# Mutating a minibinder against a Steinernema hermaphroditum SKP1 protein

The target was the SKP1 component POZ domain-containing protein of Steinernema hermaphroditum.

Target sequence: MAFYLLETSDKQILKISPEALKMSAVLKATLNFYEQMGDSNENRTLKLLEVDSRTATKIVEYCEKFHEKKAVQSYHDLPKEELAFFTMDFGDLVQFANAVNYLAIDKAFKHVCKYINYTYVRYKTTEEIRRTFFQ

Starting minibinder: SQISLAQFLNAVLADKDVLKAYRGGDGDDDDDGDDDDDDELFDELMKEVRKAENDPKKLKKLLKKILKAYVKVYGEDESEEEIDELVDEGMAQN

Predicted structure:
């Protein structure tokens, strides 16, 4: 029933459920450290020093939607809901991937890697790869 | 912002066909496709890429191996020199 608060790098506050928060090994470890030190509810705000509110909003959305869902079984068959979630500017996608890697949200990181593969890598030539990723 | 070289490598390795080619097997191993082995390899390689992010020599070796596997699946008979050019381009963008 409780929520934790995330303070973003641009000083915005987001709510996240305990179940969704625990998808992040980094945030989970931070929370456990505060509890071992005897800190109470006043430490329910966790700072995201490297993640702005635009990116953090997508991460919270991911974690709230997908913490109970099964892992992706096929790299070539992404369901519509998952494709819709990751349909965004390439720059935003990169920021999402960077942030979930930083926060050690391994499920989200593998998921976005599969989406980038599905959208920008499979069936592409070396010239297309060069154009998309190098230069 | 630009995708990092490490993230590019992980996106390429998320391809089951590329993982199979990376495993290197033009062997007698006509395996009946155990997807668990591919998932385990992907997890291992993600860890290796993460370790290599701050080691340019290791990163370059991984990039070359991964691009060779990529070319084997999607390429059009690129030469070793053409692959080395791709490697140099990838390292220069990082």
């Amino acid at each position: 029933m409780a929520f934790y608060l995330l303070e973003t790098s641009d000083k915005q506050i987001l709510k996240i459920s305990p179940e969704a928060l625990k998808m992040s090994a980094v945030l989970k470890a931070t929370l456990n450290f505060y509890e071992q030190m005897g800190d109470s509810n006043e430490n329910r705000t966790l700072k995201l020093l490297e993640v702005d509110s635009r990116t953090a909003t997508k991460i919270v959305e991911y974690c709230e939607k997908f913490h109970e869902k099964k892992a992706v079984q096929s790299y070539h068959d992404l369901p519509k809901e998952e494709l819709a979630f990751f349909t965004m500017d390439f720059g935003d996608l990169v920021q999402f991937a960077n942030a979930v890697n930083y926060l050690a949200i391994d499920k989200a990181f593998k998921h976005v890697c599969k989406y980038i593969n599905y959208t920008y890598v499979r069936y592409k030539t070396t010239e297309e790869i060069r154009r998309t990723f190098f230069q | 912002s630009q995708i990092s070289l490490a993230q590019f490598l992980n996106a390429v390795l998320a391809d089951k066909d590329v993982l199979k080619a990376y495993r290197g097997g033009d062997g007698d191993d006509d395996d009946d496709g155990d997807d668990d082995d591919d998932d385990e390899l992907f997890d291992e390689l993600m860890k290796e890429v993460r370790k290599a992010e701050n080691d340019p020599k290791k990163l370059k070796k991984l990039l070359k191996k991964i691009l060779k596997a990529y070319v084997k699946v999607y390429g059009e008979d690129e030469s070793e020199e053409e692959i080395d050019e791709l490697v140099d381009e990838g390292m220069a963008q990082n």

All structures and binding changes described here were predicted by computer rather than measured in the lab.

## L5M+F8Y

In the binder's first helix, L5 grazed target F134, while F8 lay against target I129, F133 and F134. This mutant was classified as strongly affinity-reducing in the prediction. M5 packed on F134 and Y8 kept the same neighbors, so the contacts explained little. A hydroxyl may have been costly in such a hydrophobic patch.

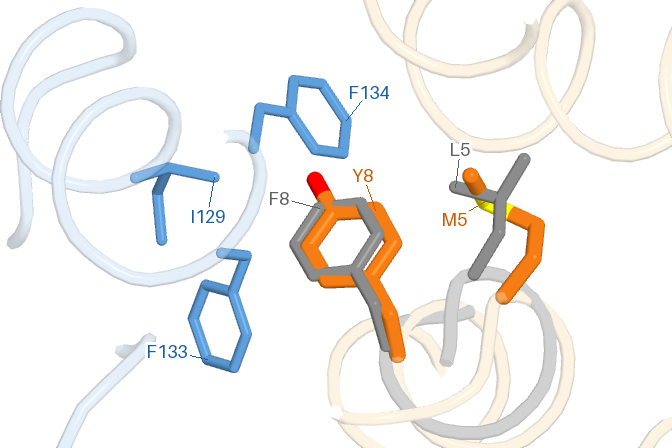
F8Y and L5M beside target I129, F133 and F134, with old side chains gray, new ones orange and target residues blue. Each close-up shows one of several predicted models, with close polar atoms joined by dashes; the description keeps to bonds found in a majority of the models.

## D39E+Y70H

D39, in binder helix 3, hydrogen-bonded to target Y75. Y70, in helix 4, packed on target V121, T126 and I129 and bonded to the backbone of K124 and T125. With these mutations, the binder ended up with better predicted binding and became the working design. E39 formed a salt bridge with target K110, and the smaller H70 retained V121, I129 and the K124 bond. Either the charge pairing or an easier ring fit could have helped.

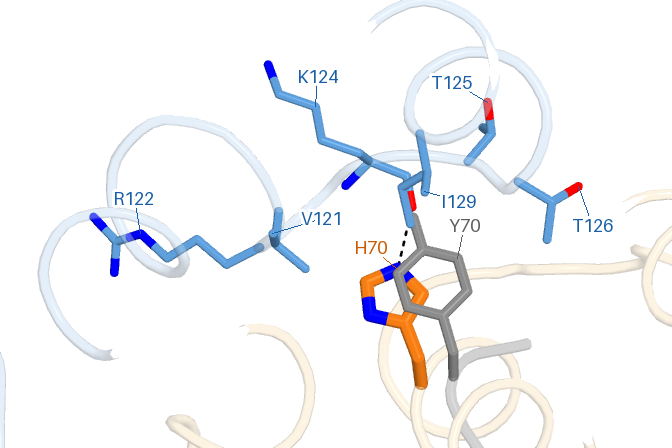
Y70H among target V121, K124, T125, T126 and I129.

## Y74E+G90A

Y74, in helix 4, rested on target R122 and Y123; binder G90, in helix 5, just reached target F134. The mutant was predicted to perform worse than the working design. A90 packed on F134, and E74 touched Y123 and bonded to its backbone but left R122. Glutamate probably could not replace the broad aromatic face.

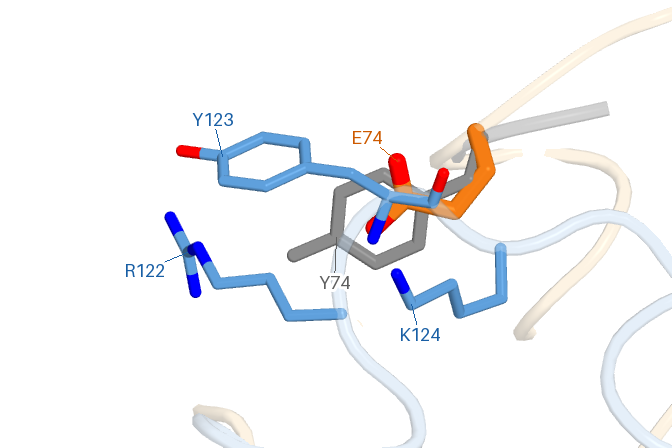
Y74E near target R122, Y123 and K124.

## I3M+K60R+E89A

I3, in the N-terminal loop, touched target V94 and F133, and E89, in helix 5, touched target R130. K60, in helix 4, had no lasting partner. Carrying these mutations, the modelled complex appeared about as stable as before, and the working design stayed. M3 additionally reached target F90 and I116, A89 added F134, and R60 remained free. More hydrophobic contact brought no net gain.

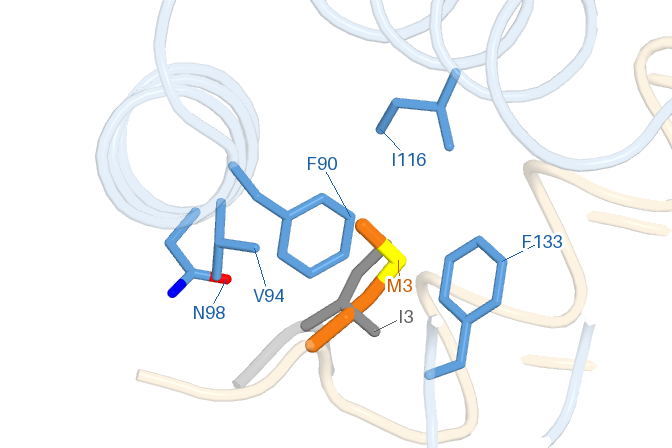
I3M with target F90, V94, I116 and F133.

## Q2F+F8Y

The binder's Q2 skimmed target V94 and N98, and F8 occupied the patch around target F133. The computed classification was strongly affinity-reducing. F2 stayed peripheral and Y8 kept the original partners. Tyrosine had now accompanied two large losses, which cast suspicion on its hydroxyl.

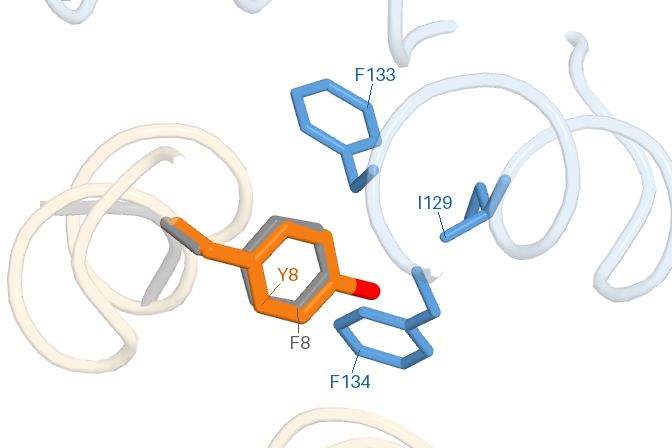
F8Y against target I129, F133 and F134.

## Q2K+E89A

Q2 made only glancing contact, and E89 leaned on target R130. As for this pair, the binder was expected to bind about as well as before, and it was not carried forward. K2 remained marginal and A89 still touched R130. Both neutral mutants contained E89A, suggesting that the acid was dispensable.

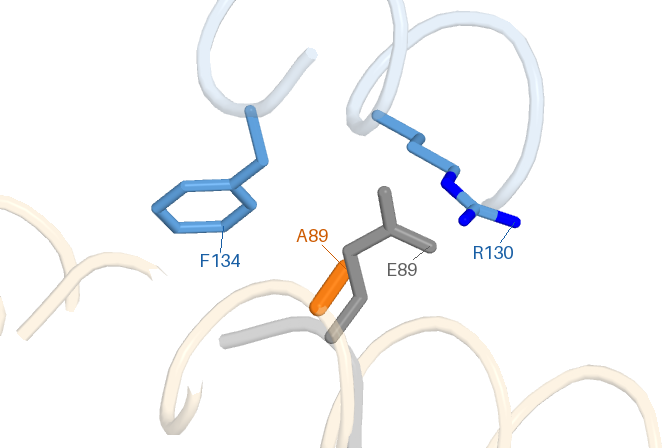
E89A beside target R130 and F134.

## I3M+A11T+D15L

I3 touched target V94 and F133. A11, in helix 1, packed on target I116 and bonded through its backbone to N117, while loop residue D15 brushed target N117 and R122. Against the target, the modelled mutant performed far worse than the working design. M3 kept only V94, T11 added C113, and L15 packed on N117 and R122. Since I3M had been tolerated earlier, crowding by branched threonine or a leucine among polar groups seemed likelier causes.

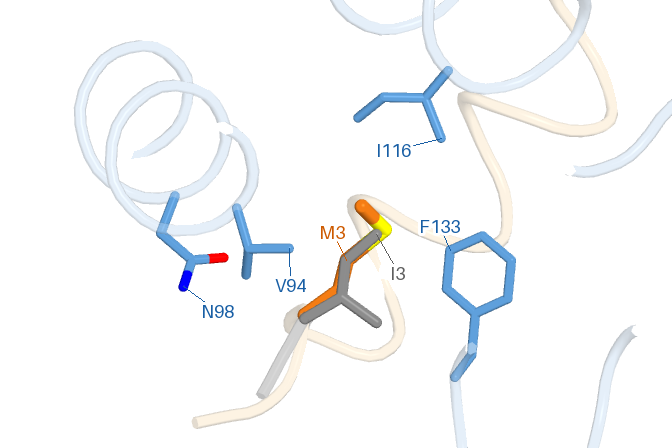
I3M near target V94, N98, I116 and F133.

## E39Q+M46Y+Y74L

In helix 3, E39 paired with target K110 and M46 packed on target F109 and K110; Y74 covered target R122 and Y123. With these mutations, the predicted complex appeared less stable than that of the working design. Q39 lost the salt bridge, Y46 bonded to D106 while keeping F109, and L74 traded R122 for T125. Losing either the charge or the ring at 74 could have outweighed the new bond.

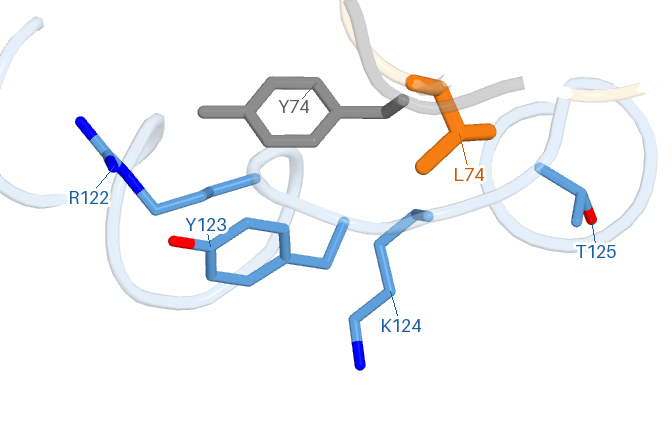
Y74L alongside target R122, Y123 and T125.

## Y74H+E78V+E89R

Y74 lay on target R122 and Y123, and E89 on target R130. Loop residue E78 touched target T125 and hydrogen-bonded to both the side chain and backbone of T126. The prediction classed this mutant as affinity-reducing. H74 kept only R122, V78 could not make those bonds, and R89 put a positive charge beside R130. Each was a plausible liability.

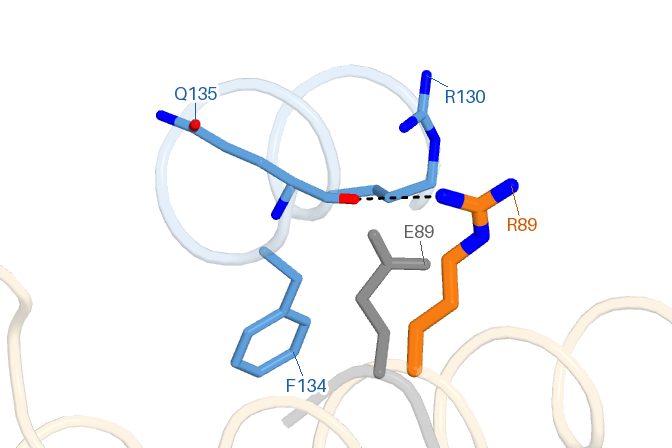
E89R next to target R130, F134 and Q135.

## Q7N+F8L+Y74P

Q7, in helix 1, packed on target A97 and F109, while F8 and Y74 held their patches around target F133 and Y123. Here the binder ended up with far worse predicted binding. N7 shifted to V94, L8 kept its partners and added V121, and P74 lost steady contact. Binder I3 also let go of the target. Leucine may have filled the site poorly, and proline may have disturbed helix 4.

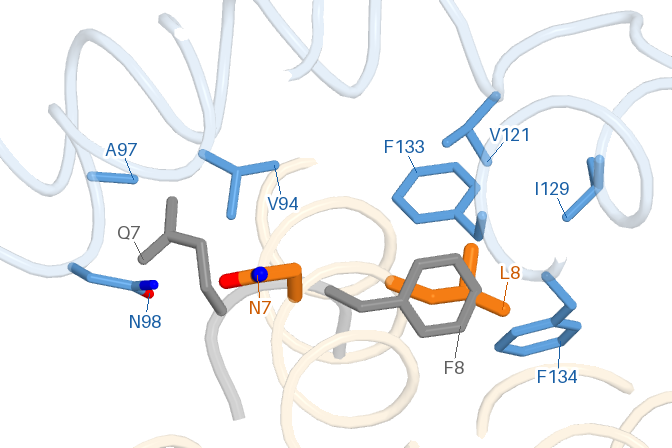
F8L and Q7N with target V94, A97, V121, I129, F133 and F134.

## R50K+E53W

In helix 3, R50 hydrogen-bonded to target N101, whereas E53 had no regular partner. The mutant did worse than the working design in the prediction. Neither K50 nor W53 engaged the target steadily. Lysine probably lacked the reach and bonding geometry of arginine, though the tryptophan could also have contributed.

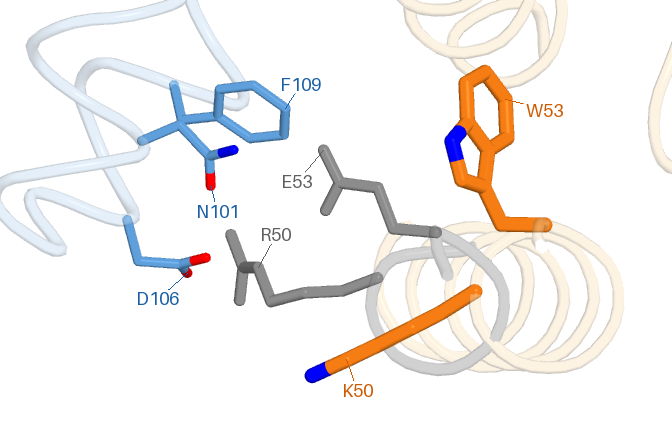
R50K and E53W near target N101, D106 and F109.

## A14S+D43E+Y74T

Loop residue A14 packed on target C113 and K114, D43 in helix 3 formed a salt bridge with target K110, and Y74 covered target R122 and Y123. Carrying these mutations, the complex appeared less stable in the model. S14 added a bond to the C113 backbone and E43 preserved the bridge, but T74 only grazed K124. The missing ring was the most evident explanation.

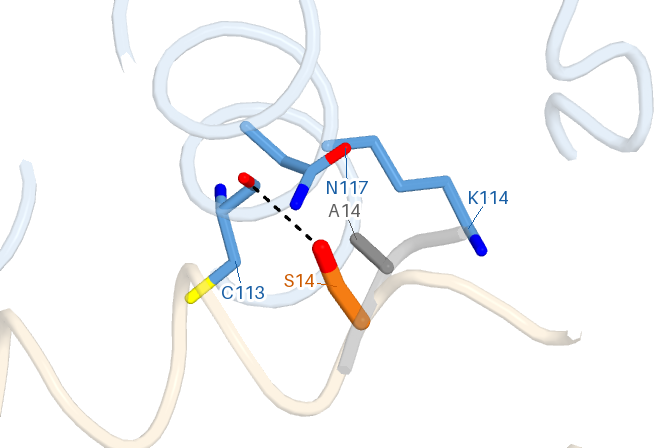
A14S beside target C113, K114 and N117.

## F8Y+A11L+D15N

F8 sat against target I129, F133 and F134, A11 against target I116 and N117, and D15 loosely near N117 and R122. This combination was classified as sharply reducing predicted affinity. N15 bonded to N117, but Y8 left its patch for V94, and L11 moved to F109 and C113, losing the backbone bond. The added bulk seemed to have pushed helix 1 out of place.

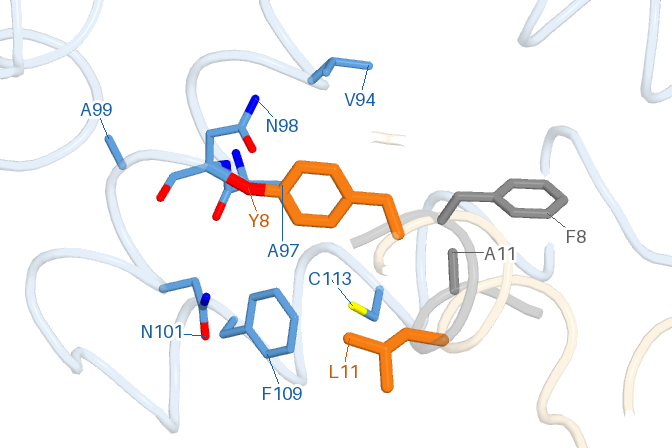
F8Y and A11L near target V94, F109 and C113.

## F8L+D43Q+E89K

F8 filled the patch around target F133, D43 paired with target K110, and E89 touched target R130. As for this mutant, it was expected to bind far worse. L8 kept the same neighbors, Q43 touched K110 without a salt bridge, and K89 disengaged. The lost bridge may have mattered, but the result also fit a need for phenylalanine at 8.

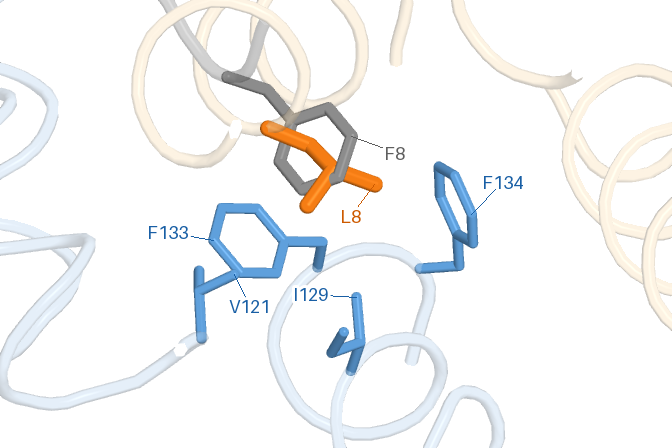
F8L among target V121, I129, F133 and F134.

## F8P+D43V+Y74W

F8, D43 and Y74 met the target around F133, K110 and Y123, respectively. The mutant was predicted to perform far worse than the working design. No reliable binding arrangement emerged, so its contacts could not be read. Proline within helix 1 and the loss of the acid at 43 were reasonable suspects.

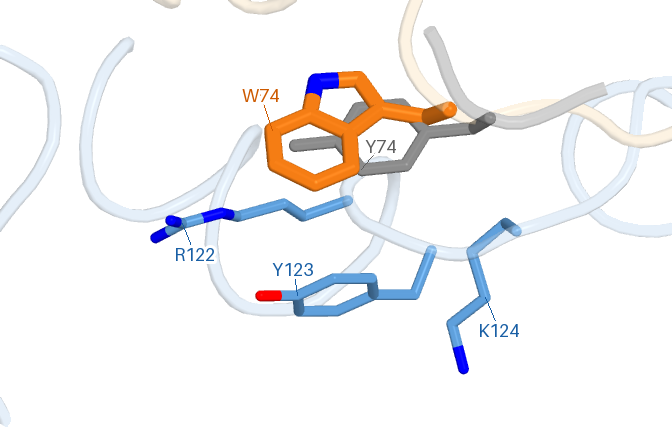
Y74W with target R122, Y123 and K124.

## Q7H+F42Y+M46D

Q7 packed on target A97 and F109. In helix 3, F42 lay on target K110, and M46 on F109 and K110. Carrying these mutations, the modelled complex appeared more stable, and this became the working design. H7 hydrogen-bonded to target N98 and N101 while still packing on F109. Y42 kept K110, and D46 sat near the like-charged target D106. Histidine's combination of a ring and polar nitrogens probably offset that repulsion, although it was never tested alone.

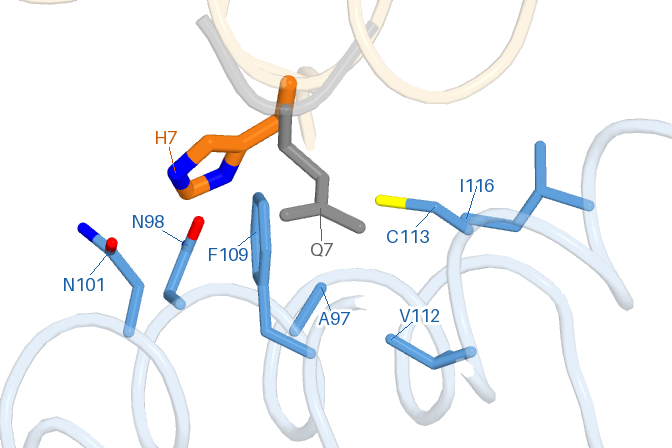
Q7H among target A97, N98, N101 and F109.

## What the predictions favored

The best design carried Q7H+D39E+F42Y+M46D+Y70H. It was predicted to bind far better than the starting minibinder, with a confidently modelled interface.

Final sequence: SQISLAHFLNAVLADKDVLKAYRGGDGDDDDDGDDDDDEELYDELDKEVRKAENDPKKLKKLLKKILKAHVKVYGEDESEEEIDELVDEGMAQN

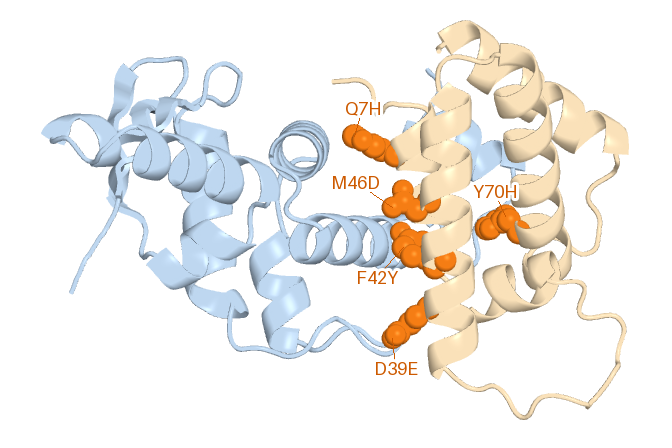
The whole final complex, with the target pale blue, the binder pale orange and side chains differing from the start as orange spheres.

Because mutations always came in groups, each positional preference was an inference. The predictions most clearly favored phenylalanine at binder position 8, against target I129, F133 and F134, and tyrosine at 74, over target R122 and Y123. Every mutant replacing either fared worse. They also favored a small alanine at 11, where helix 1 met target I116 and N117.

Around that core, the preferred binder side chains were polar: histidine at 7 for target N98 and N101, arginine at 50 for N101, histidine at 70 by V121 and K124, aspartate at 43 for K110, and glutamate at 78 for T126. E39, Y42 and D46 came with improvements, but their value was less clear, and the E39 salt bridge was absent from the final model. Positions 2, 3, 60 and 89 tolerated some change without benefit.

The predictions argued against a hydroxyl or an aliphatic replacement at 8, bulk at 11, proline in the contacting helices, removal of the acids facing target K110 and T126, and positive charge beside target R130.